Residue Changes at the Interface Between a Nanobody and a DUF2624 Domain-Containing Protein

The target is a DUF2624 domain-containing protein from Bacillaceae, and the binder is a nanobody of 126 residues. Both are numbered sequentially along the chains shown.

Target sequence: MKFLQHFINQRVQTITAEELLKYADGLDIPLRRREAEEIAFRLRRRRVDLFDEYQREELLREVADITGEQTARKLQKLLAMFE
Starting nanobody sequence: QVQLVESGGGSVQAGGSLRLSCAASGNSGIVLMRGWFRQAPGKEREGVAALIFILKYIYYADSVKGRFTVSLDNAKNTVYLQMNSLKPEDTALYYCAAVYRYRDSSTGREYNTEYWGQGTQVTVSA

Modelled complex:
Amino acid sequence: MKFLQHFINQRVQTITAEELLKYADGLDIPLRRREAEEIAFRLRRRRVDLFDEYQREELLREVADITGEQTARKLQKLLAMFE
Amino acid sequence: QVQLVESGGGSVQAGGSLRLSCAASGNSGIVLMRGWFRQAPGKEREGVAALIFILKYIYYADSVKGRFTVSLDNAKNTVYLQMNSLKPEDTALYYCAAVYRYRDSSTGREYNTEYWGQGTQVTVSA
Repeated sequence: MKFLQHFINQRVQTITAEELLKYADGLDIPLRRREAEEIAFRLRRRRVDLFDEYQREELLREVADITGEQTARKLQKLLAMFE
Repeated sequence: QVQLVESGGGSVQAGGSLRLSCAASGNSGIVLMRGWFRQAPGKEREGVAALIFILKYIYYADSVKGRFTVSLDNAKNTVYLQMNSLKPEDTALYYCAAVYRYRDSSTGREYNTEYWGQGTQVTVSA
């Protein structure tokens, strides 16, 4: 699974709001453009390891603050598929 | 549970093309990834191209972008790698690989399993 985890971590470092909207739409995850812009901005300001428990939980709290609990829970379930 | 069989390797001159096939058989859970990896002598295995199903994303290594195309035939449960404009540095043993997610019926826990083919040699001469 190291390839998939490494791939995901690399993608989030450069992911754009447009890419986030495209992924969310395809995965049936609620996400508005302003929310995607904020999330992409925060992701580009730091190096996040989504498969580190602390860093993942911190990001999920930020996503919940921006978008609400439903979107954060759907993201949590998605990330768990790659653990 | 899942068996992967590669075919289509061989020798070509630089600038040539090859098409690799990877047929999958057996019972399977949820497919997370199907793709191609390669290993040249004395080097680590590297990802070449992959279908990342949940994300609806197609990965390509920078060294092959624009030259290689990965695709899926659902009816044949077969993944292809079309390799165009081949270079000597593409010479390697090419493996198909898959990642499936399963759920243990007795505990309810989910887990991922990697499957690998035996590899098919691609040799590109100058």

The site is largely greasy. It is formed by target helix residues, among them Phe3, Leu4, Phe7, Tyr23, Leu78, Met81 and Phe82, with Met1 and Glu83 in loops at the chain ends. The nanobody covers it with its three binding loops, CDR1, CDR2 and CDR3, and one framework residue, Phe37. Structures and outcomes alike are computed, not measured, so whether any of these designs really binds is unknown. Each variant below was made from the current lead, which at first is the starting nanobody.

1. The first variant combined two CDR2 changes, Ile52Leu and Leu55Tyr. Predicted affinity fell sharply, and the current lead stayed as it was. In the lead, binder Ile52 sat against target Leu4 and Phe7, while Leu55 lay on Leu78 and Phe82. The variant could not be placed reliably on the target, so its new contacts are unknown. The polar hydroxyl that tyrosine brings may suit that greasy patch poorly, but the pair cannot be separated.

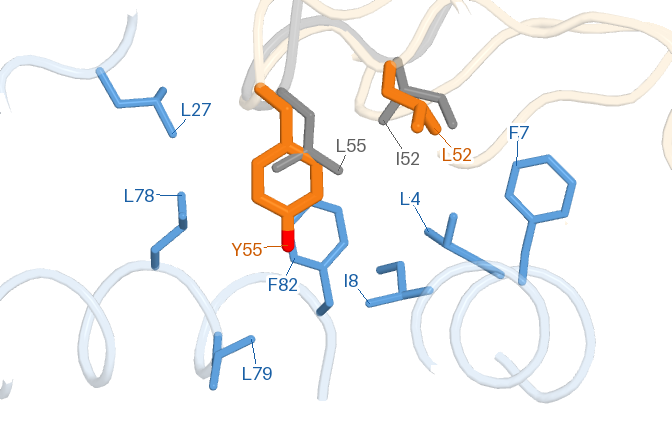
Ile52Leu and Leu55Tyr near target Leu4, Phe7, Leu78 and Phe82, with the old side chains in gray, the new ones in orange and the target's residues in blue. Here and below, any dashes link polar atoms that lie close in one sampled model; the text goes by what most predictions agree on, which may be fewer bonds.

2. Tyr59Arg in CDR2 was joined with Arg101Ser in CDR3. Together they were predicted to weaken binding greatly, and neither was kept. Tyr59 had rested on target Phe3 and Phe7. Arg101 had touched Met81, and its side chain had hydrogen-bonded to the backbone of Ala80 and Met81. No dependable pose came out for the variant. One change put a charge beside two phenylalanines and the other shortened a bonding side chain; either could plausibly have hurt.

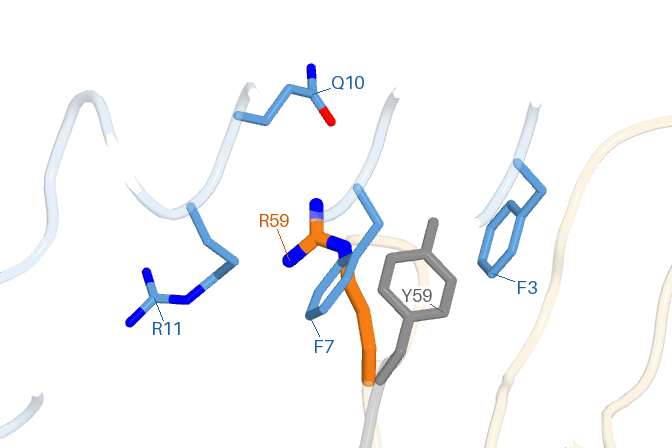
Tyr59Arg, laid onto the earlier design's pose, near target Phe3 and Phe7.

3. Tyr57Leu, a single change in CDR2, was predicted to be harmless: affinity stayed about level, and the lead was not replaced. Tyr57 had packed against target Phe7 and Tyr23. Leu57 kept Tyr23 but exchanged Phe7 for Arg11. Nearby, binder Leu32 and Ile52 both gained Phe82, and Leu55 gained Ile8. The aromatic ring therefore seems dispensable here, probably because another greasy side chain can fill in.

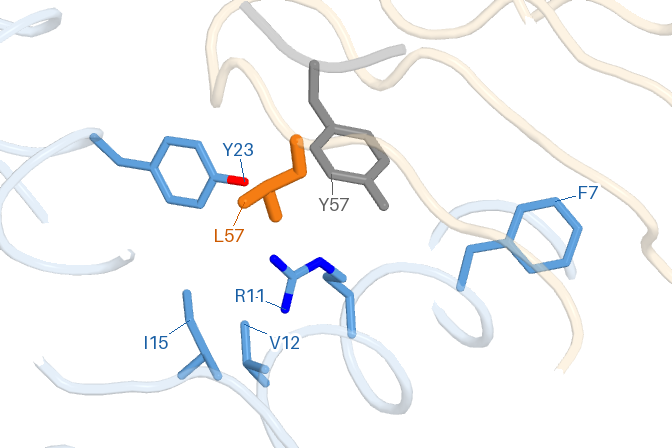
Tyr57Leu near target Phe7, Arg11 and Tyr23.

4. Leu55Gly in CDR2 and Glu114Ser in CDR3 were tried together. The pair was predicted to be very harmful and was dropped. Leu55 had covered target Leu78 and Phe82, and the side chain of Glu114 had hydrogen-bonded to the backbone of Met1. The model gave no trustworthy placement for the variant. Glycine has no side chain with which to cover a greasy surface, a likely cost, although the share owed to Glu114Ser is unknown.

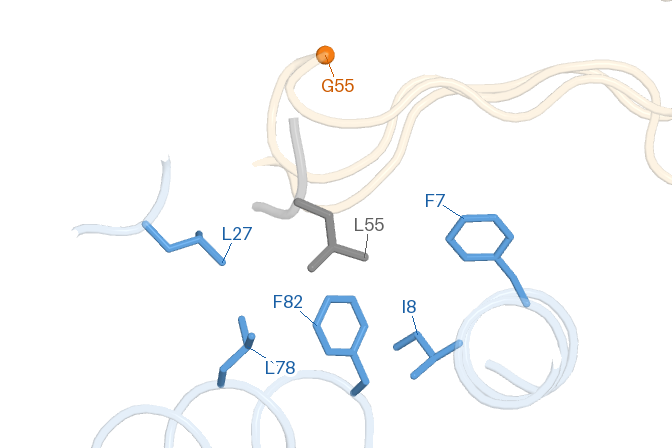
Leu55Gly, laid onto the earlier design's pose, near target Leu78 and Phe82.

5. Met33Val in CDR1 came with Tyr59Val in CDR2. This variant was predicted to impair binding, by a plain margin but not a drastic one, and the lead stood. Val33 still touched target Leu4, as Met33 had. Val59 kept Phe7 but lost Phe3. Elsewhere, Lys56 lost its hydrogen bond to the backbone of Gly26, and Ile52 and Tyr57 both came away from Phe7. Two smaller side chains probably covered less greasy surface, but the blame cannot be divided.

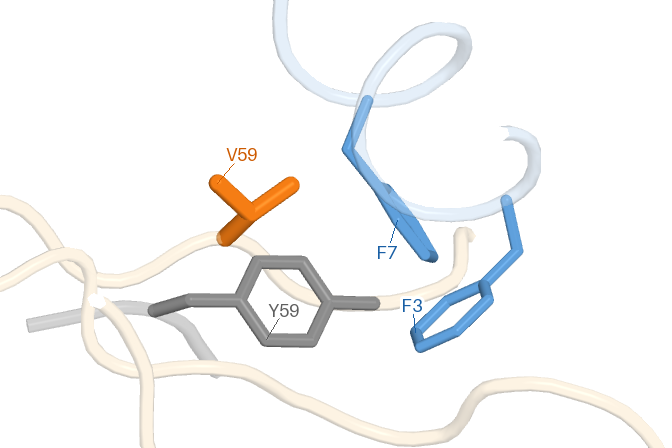
Tyr59Val near target Phe3 and Phe7.

6. Tyr57Ile revisited position 57 in CDR2. Predicted affinity rose plainly, and Ile57 was carried forward into a new current lead. Like leucine before it, isoleucine gave up target Phe7 for Arg11 and stayed on Tyr23. Around it, binder Leu32 gained Phe82, Met33 gained Phe3 and Phe37 gained Phe7, while Tyr59 lost Phe3. Because Leu57 made the same direct contacts without a gain, those contacts do not explain why isoleucine did better.

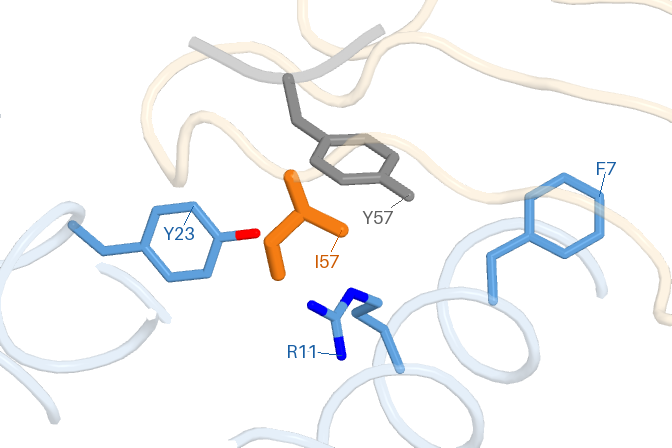
Tyr57Ile near target Phe7, Arg11 and Tyr23.

7. Leu55Val in CDR2 was paired with Thr113Ala in CDR3. The pair was predicted to weaken binding plainly, and the lead was retained. In this lead Leu55 reached target Ile8, Leu78 and Phe82; Val55 kept the last two but lost Ile8. Position 113 had no steady target contact before or after. Binder Met33, Val99 and Glu114 all lost Phe3. Valine's smaller side chain may account for part of the loss, though no variant isolates it.

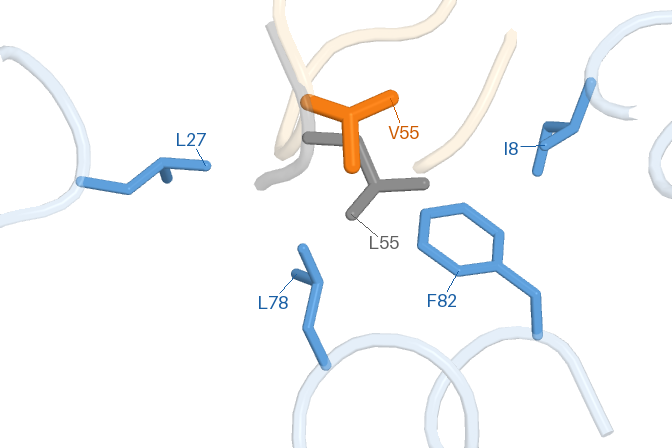
Leu55Val near target Ile8, Leu78 and Phe82.

8. Ile52Arg was a single change in the middle of CDR2. It was predicted to be severely harmful and was not adopted. Ile52 sat among target Leu4, Phe7, Ile8 and Phe82, all greasy. With arginine there, the complex could no longer be modelled with confidence. A long, charged side chain is probably costly in such surroundings.

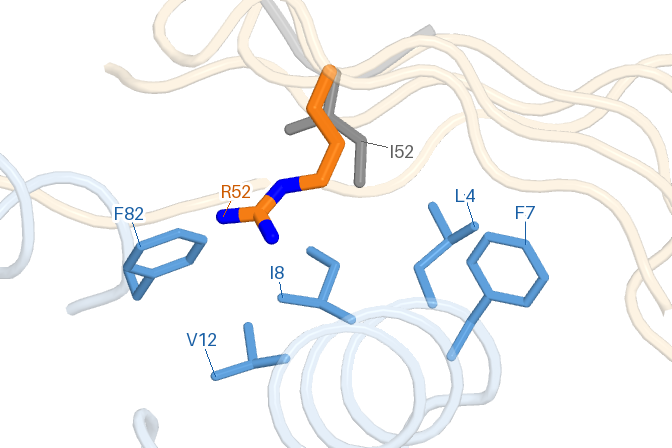
Ile52Arg near target Leu4, Phe7, Ile8 and Phe82.

9. Ile54Tyr, also in CDR2, left predicted affinity essentially unchanged, so the lead stayed in place. Ile54 had lain against target Met81 and Phe82; Tyr54 held on to Met81 only. Losing Phe82 was evidently no great matter in the prediction, which suggests that this position can accept a larger side chain with some polarity.

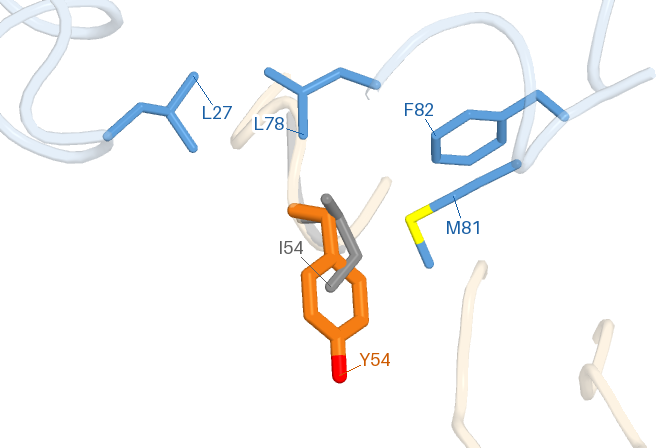
Ile54Tyr near target Met81 and Phe82.

10. Ile57Leu and Tyr59Asp changed two nearby CDR2 positions at once. Predicted affinity fell steeply, and both changes were discarded. Ile57 had touched target Arg11 and Tyr23, and Tyr59 had packed on Phe7. The variant yielded no reliable pose. Leucine at 57 had been harmless in the starting nanobody, so the aspartate, small and charged beside Phe7, is the likelier culprit, though this pair alone does not prove it.

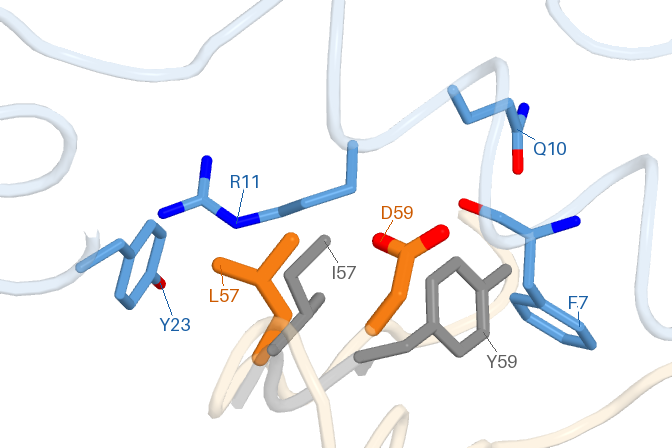
Ile57Leu and Tyr59Asp near target Phe7, Arg11 and Tyr23.

11. Ile52Gln in CDR2 was combined with Glu114Phe in CDR3. The variant was predicted to impair binding heavily, leaving the lead untouched. Ile52 had its four greasy neighbors, Leu4, Phe7, Ile8 and Phe82, on the target. The side chain of Glu114 hydrogen-bonded to the backbone of Met1 and also touched Phe3. No pose could be trusted for the variant. Glutamine's polar end probably fits poorly at 52, while phenylalanine cannot replace glutamate's hydrogen bond; the two effects remain entangled.

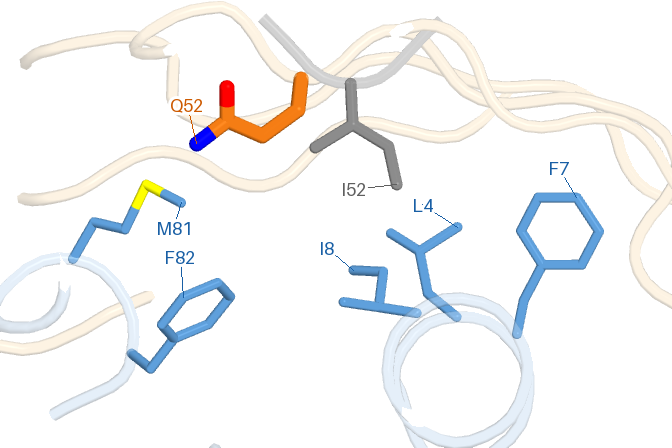
Ile52Gln near target Leu4, Phe7, Ile8 and Phe82.

12. Ile30Lys in CDR1 and Ile57Ser in CDR2 formed the next pair. They were predicted to be very harmful together, and neither went forward. Position 30 had no steady target contact before, and Lys30 found Met81. Ser57 kept Tyr23 but lost Arg11. The whole pose shifted, and binder Met33 lost Phe3, Ala50 lost Phe7 and Ile52 lost Leu4. Serine is small and polar, so it probably fills position 57 less well than isoleucine, but lysine's part is unresolved.

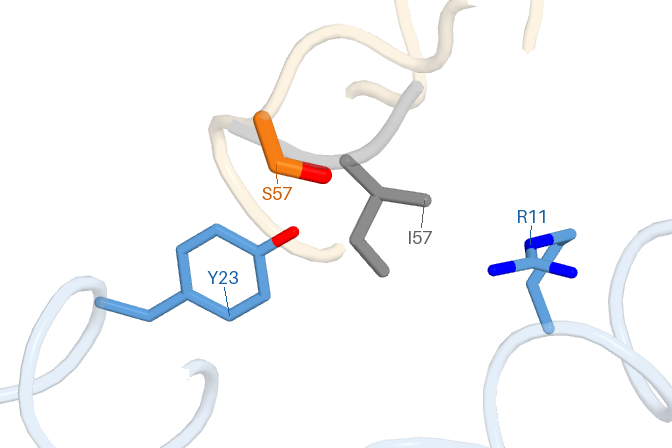
Ile57Ser near target Arg11 and Tyr23.

13. Leu55Ala and Ile58Met, both in CDR2, were predicted to weaken binding greatly, and the lead remained. Leu55 had covered target Ile8, Leu78 and Phe82; Ala55 touched only Leu27. Ile58 had merely grazed Arg11, and Met58 made no lasting contact. Lys56 also lost its hydrogen bond to the backbone of Gly26. Alanine's short side chain probably leaves much of the greasy patch uncovered, with the caveat that two changes were made.

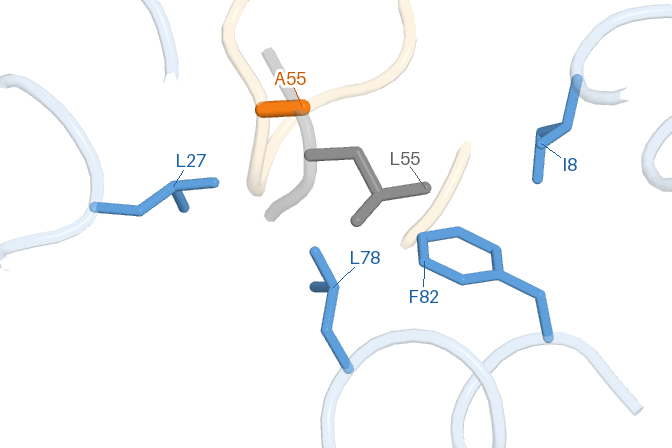
Leu55Ala near target Ile8, Leu27, Leu78 and Phe82.

14. Asn112Ser was a single change in CDR3. Predicted affinity dropped by a large margin, and asparagine was kept. Its side chain had hydrogen-bonded to the backbone of target Met81 and Glu83, and it had also packed on Met1. Ser112 did no more than brush Met81. Serine can form hydrogen bonds too, but it is shorter, which may be why those contacts were lost.

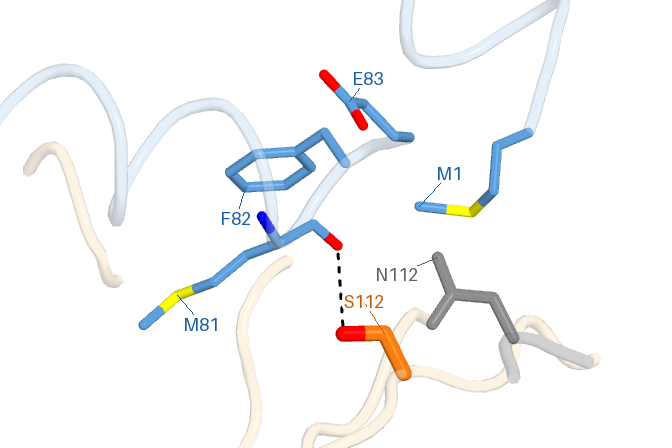
Asn112Ser near target Met1, Met81 and Glu83.

15. Ile54Phe returned to position 54 in CDR2. It was predicted to be strongly harmful, and the lead was unchanged. Phe54 kept target Met81 and Phe82 and even added Leu78. Elsewhere, binder Ile52 lost Leu4 and Phe82, and Leu55 lost Ile8. Size alone cannot be the reason, since tyrosine was harmless here, and the contacts made by residue 54 itself do not explain the fall.

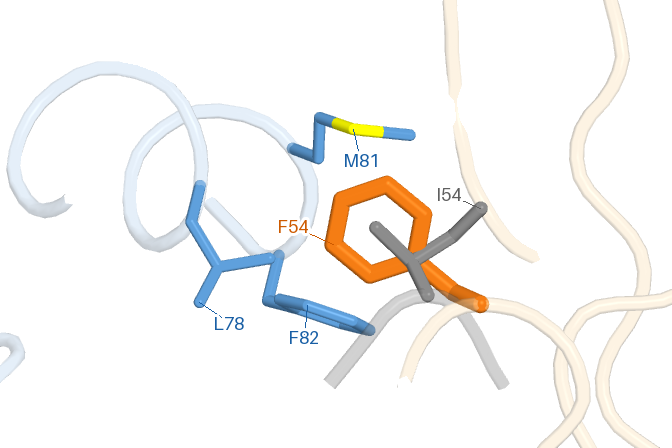
Ile54Phe near target Leu78, Met81 and Phe82.

16. Tyr59Lys tested position 59 in CDR2 by itself. The change was predicted to impair binding severely and was rejected. Tyr59 had packed on target Phe7, and the lysine variant gave no dependable pose. A charged chain in place of an aromatic ring beside Phe7 is a plausible cause, in keeping with the poor results of the pairs that carried arginine or aspartate here.

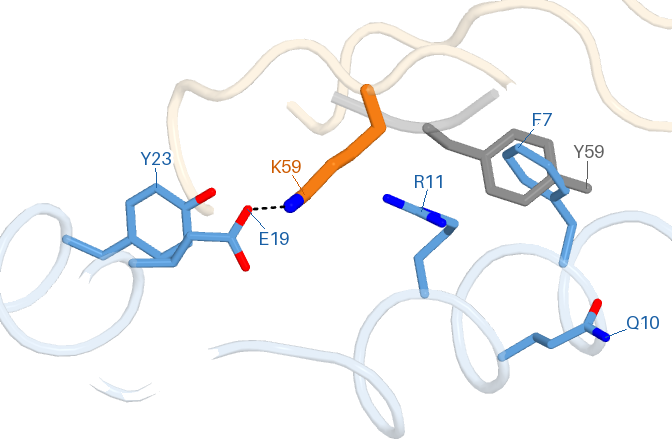
Tyr59Lys near target Phe7, Gln10 and Arg11.

17. Ile30Val in CDR1 was tried with Lys56Tyr in CDR2. The pair was predicted to be harmless, with affinity about the same, and the lead was not replaced. Val30 gained target Ala80 and Met81. Lys56 had touched Gly26 and hydrogen-bonded to its backbone through the side chain; Tyr56 packed on Leu27 and Leu78 instead. The pose shifted, and several neighbors traded contacts. Greasy contacts may have made up for the lost hydrogen bond.

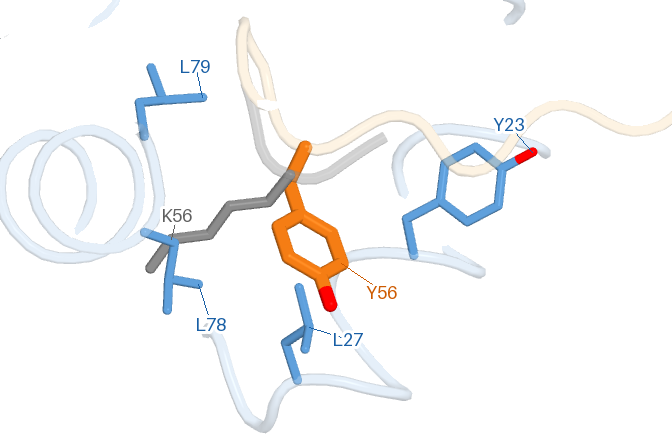
Lys56Tyr, with the old binder laid onto the new pose, near target Leu27 and Leu78.

18. Arg101Val isolated position 101 in CDR3. It was predicted to weaken binding drastically, so arginine stayed. Arg101 had packed on target Met81 and hydrogen-bonded to its backbone through the side chain. The valine variant could not be placed with confidence. Valine's side chain cannot form hydrogen bonds, which probably explains at least part of the fall.

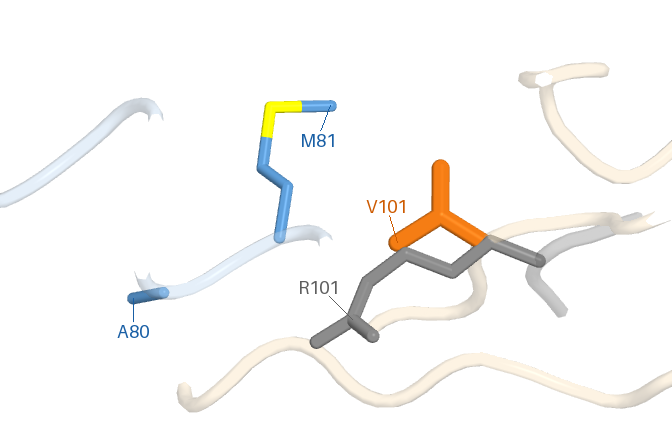
Arg101Val near target Ala80 and Met81.

19. Ile54Gln and Lys56Arg, both in CDR2, were introduced together. Predicted affinity rose plainly, and both were carried forward into a new current lead. Gln54 kept target Met81 and Phe82. Arg56 gave up the hydrogen bond to the backbone of Gly26 but still packed on that residue and added Leu27. Binder Ile30 gained Met81. Arginine's longer side chain may help it reach Leu27, but the gain belongs to the pair, not to either change alone.

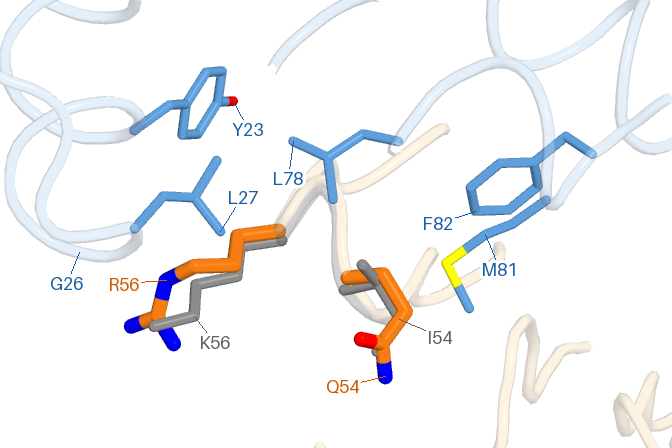
Ile54Gln and Lys56Arg near target Gly26, Leu27, Met81 and Phe82.

The best design overall is this last lead, which differs from the starting nanobody by Tyr57Ile, Ile54Gln and Lys56Arg. It was predicted to bind far better than the start, with a modelled interface of moderate confidence.

Final nanobody sequence: QVQLVESGGGSVQAGGSLRLSCAASGNSGIVLMRGWFRQAPGKEREGVAALIFQLRIIYYADSVKGRFTVSLDNAKNTVYLQMNSLKPEDTALYYCAAVYRYRDSSTGREYNTEYWGQGTQVTVSA

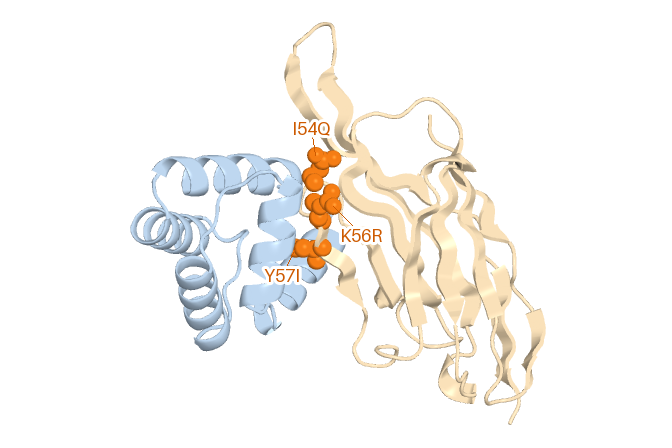
The whole final complex, with the target in pale blue, the binder in pale orange and the side chains that differ from the start as orange spheres.

What this target wants from a binder, so far as the predictions show, is a greasy CDR2 core flanked by hydrogen-bonding side chains from CDR3. Position 52 favors isoleucine among Leu4, Phe7, Ile8 and Phe82: arginine failed alone, and leucine and glutamine failed in pairs. Position 55 favors leucine; tyrosine, glycine, valine and alanine all lost, though always alongside another change. Position 59 favors tyrosine against Phe7. Lysine failed there alone, and the pairs carrying arginine, aspartate or valine also lost.

Position 57 favors isoleucine over tyrosine or leucine, while serine lost in a pair. In CDR3, the predictions favor Arg101 and Asn112, whose side chains hydrogen-bond to the target's backbone near its end; single changes at each were costly. Glu114 looks worth keeping for its bond to Met1, but it was changed only in pairs.

The edge of CDR2 is more forgiving. Position 54 accepted tyrosine and, together with Arg56, glutamine, but not phenylalanine. Position 56 can apparently do without lysine's hydrogen bond when arginine or tyrosine packs on Leu27. Above all, the predictions advise against placing charge at positions 52 and 59, or trimming the side chains that cover the greasy patch.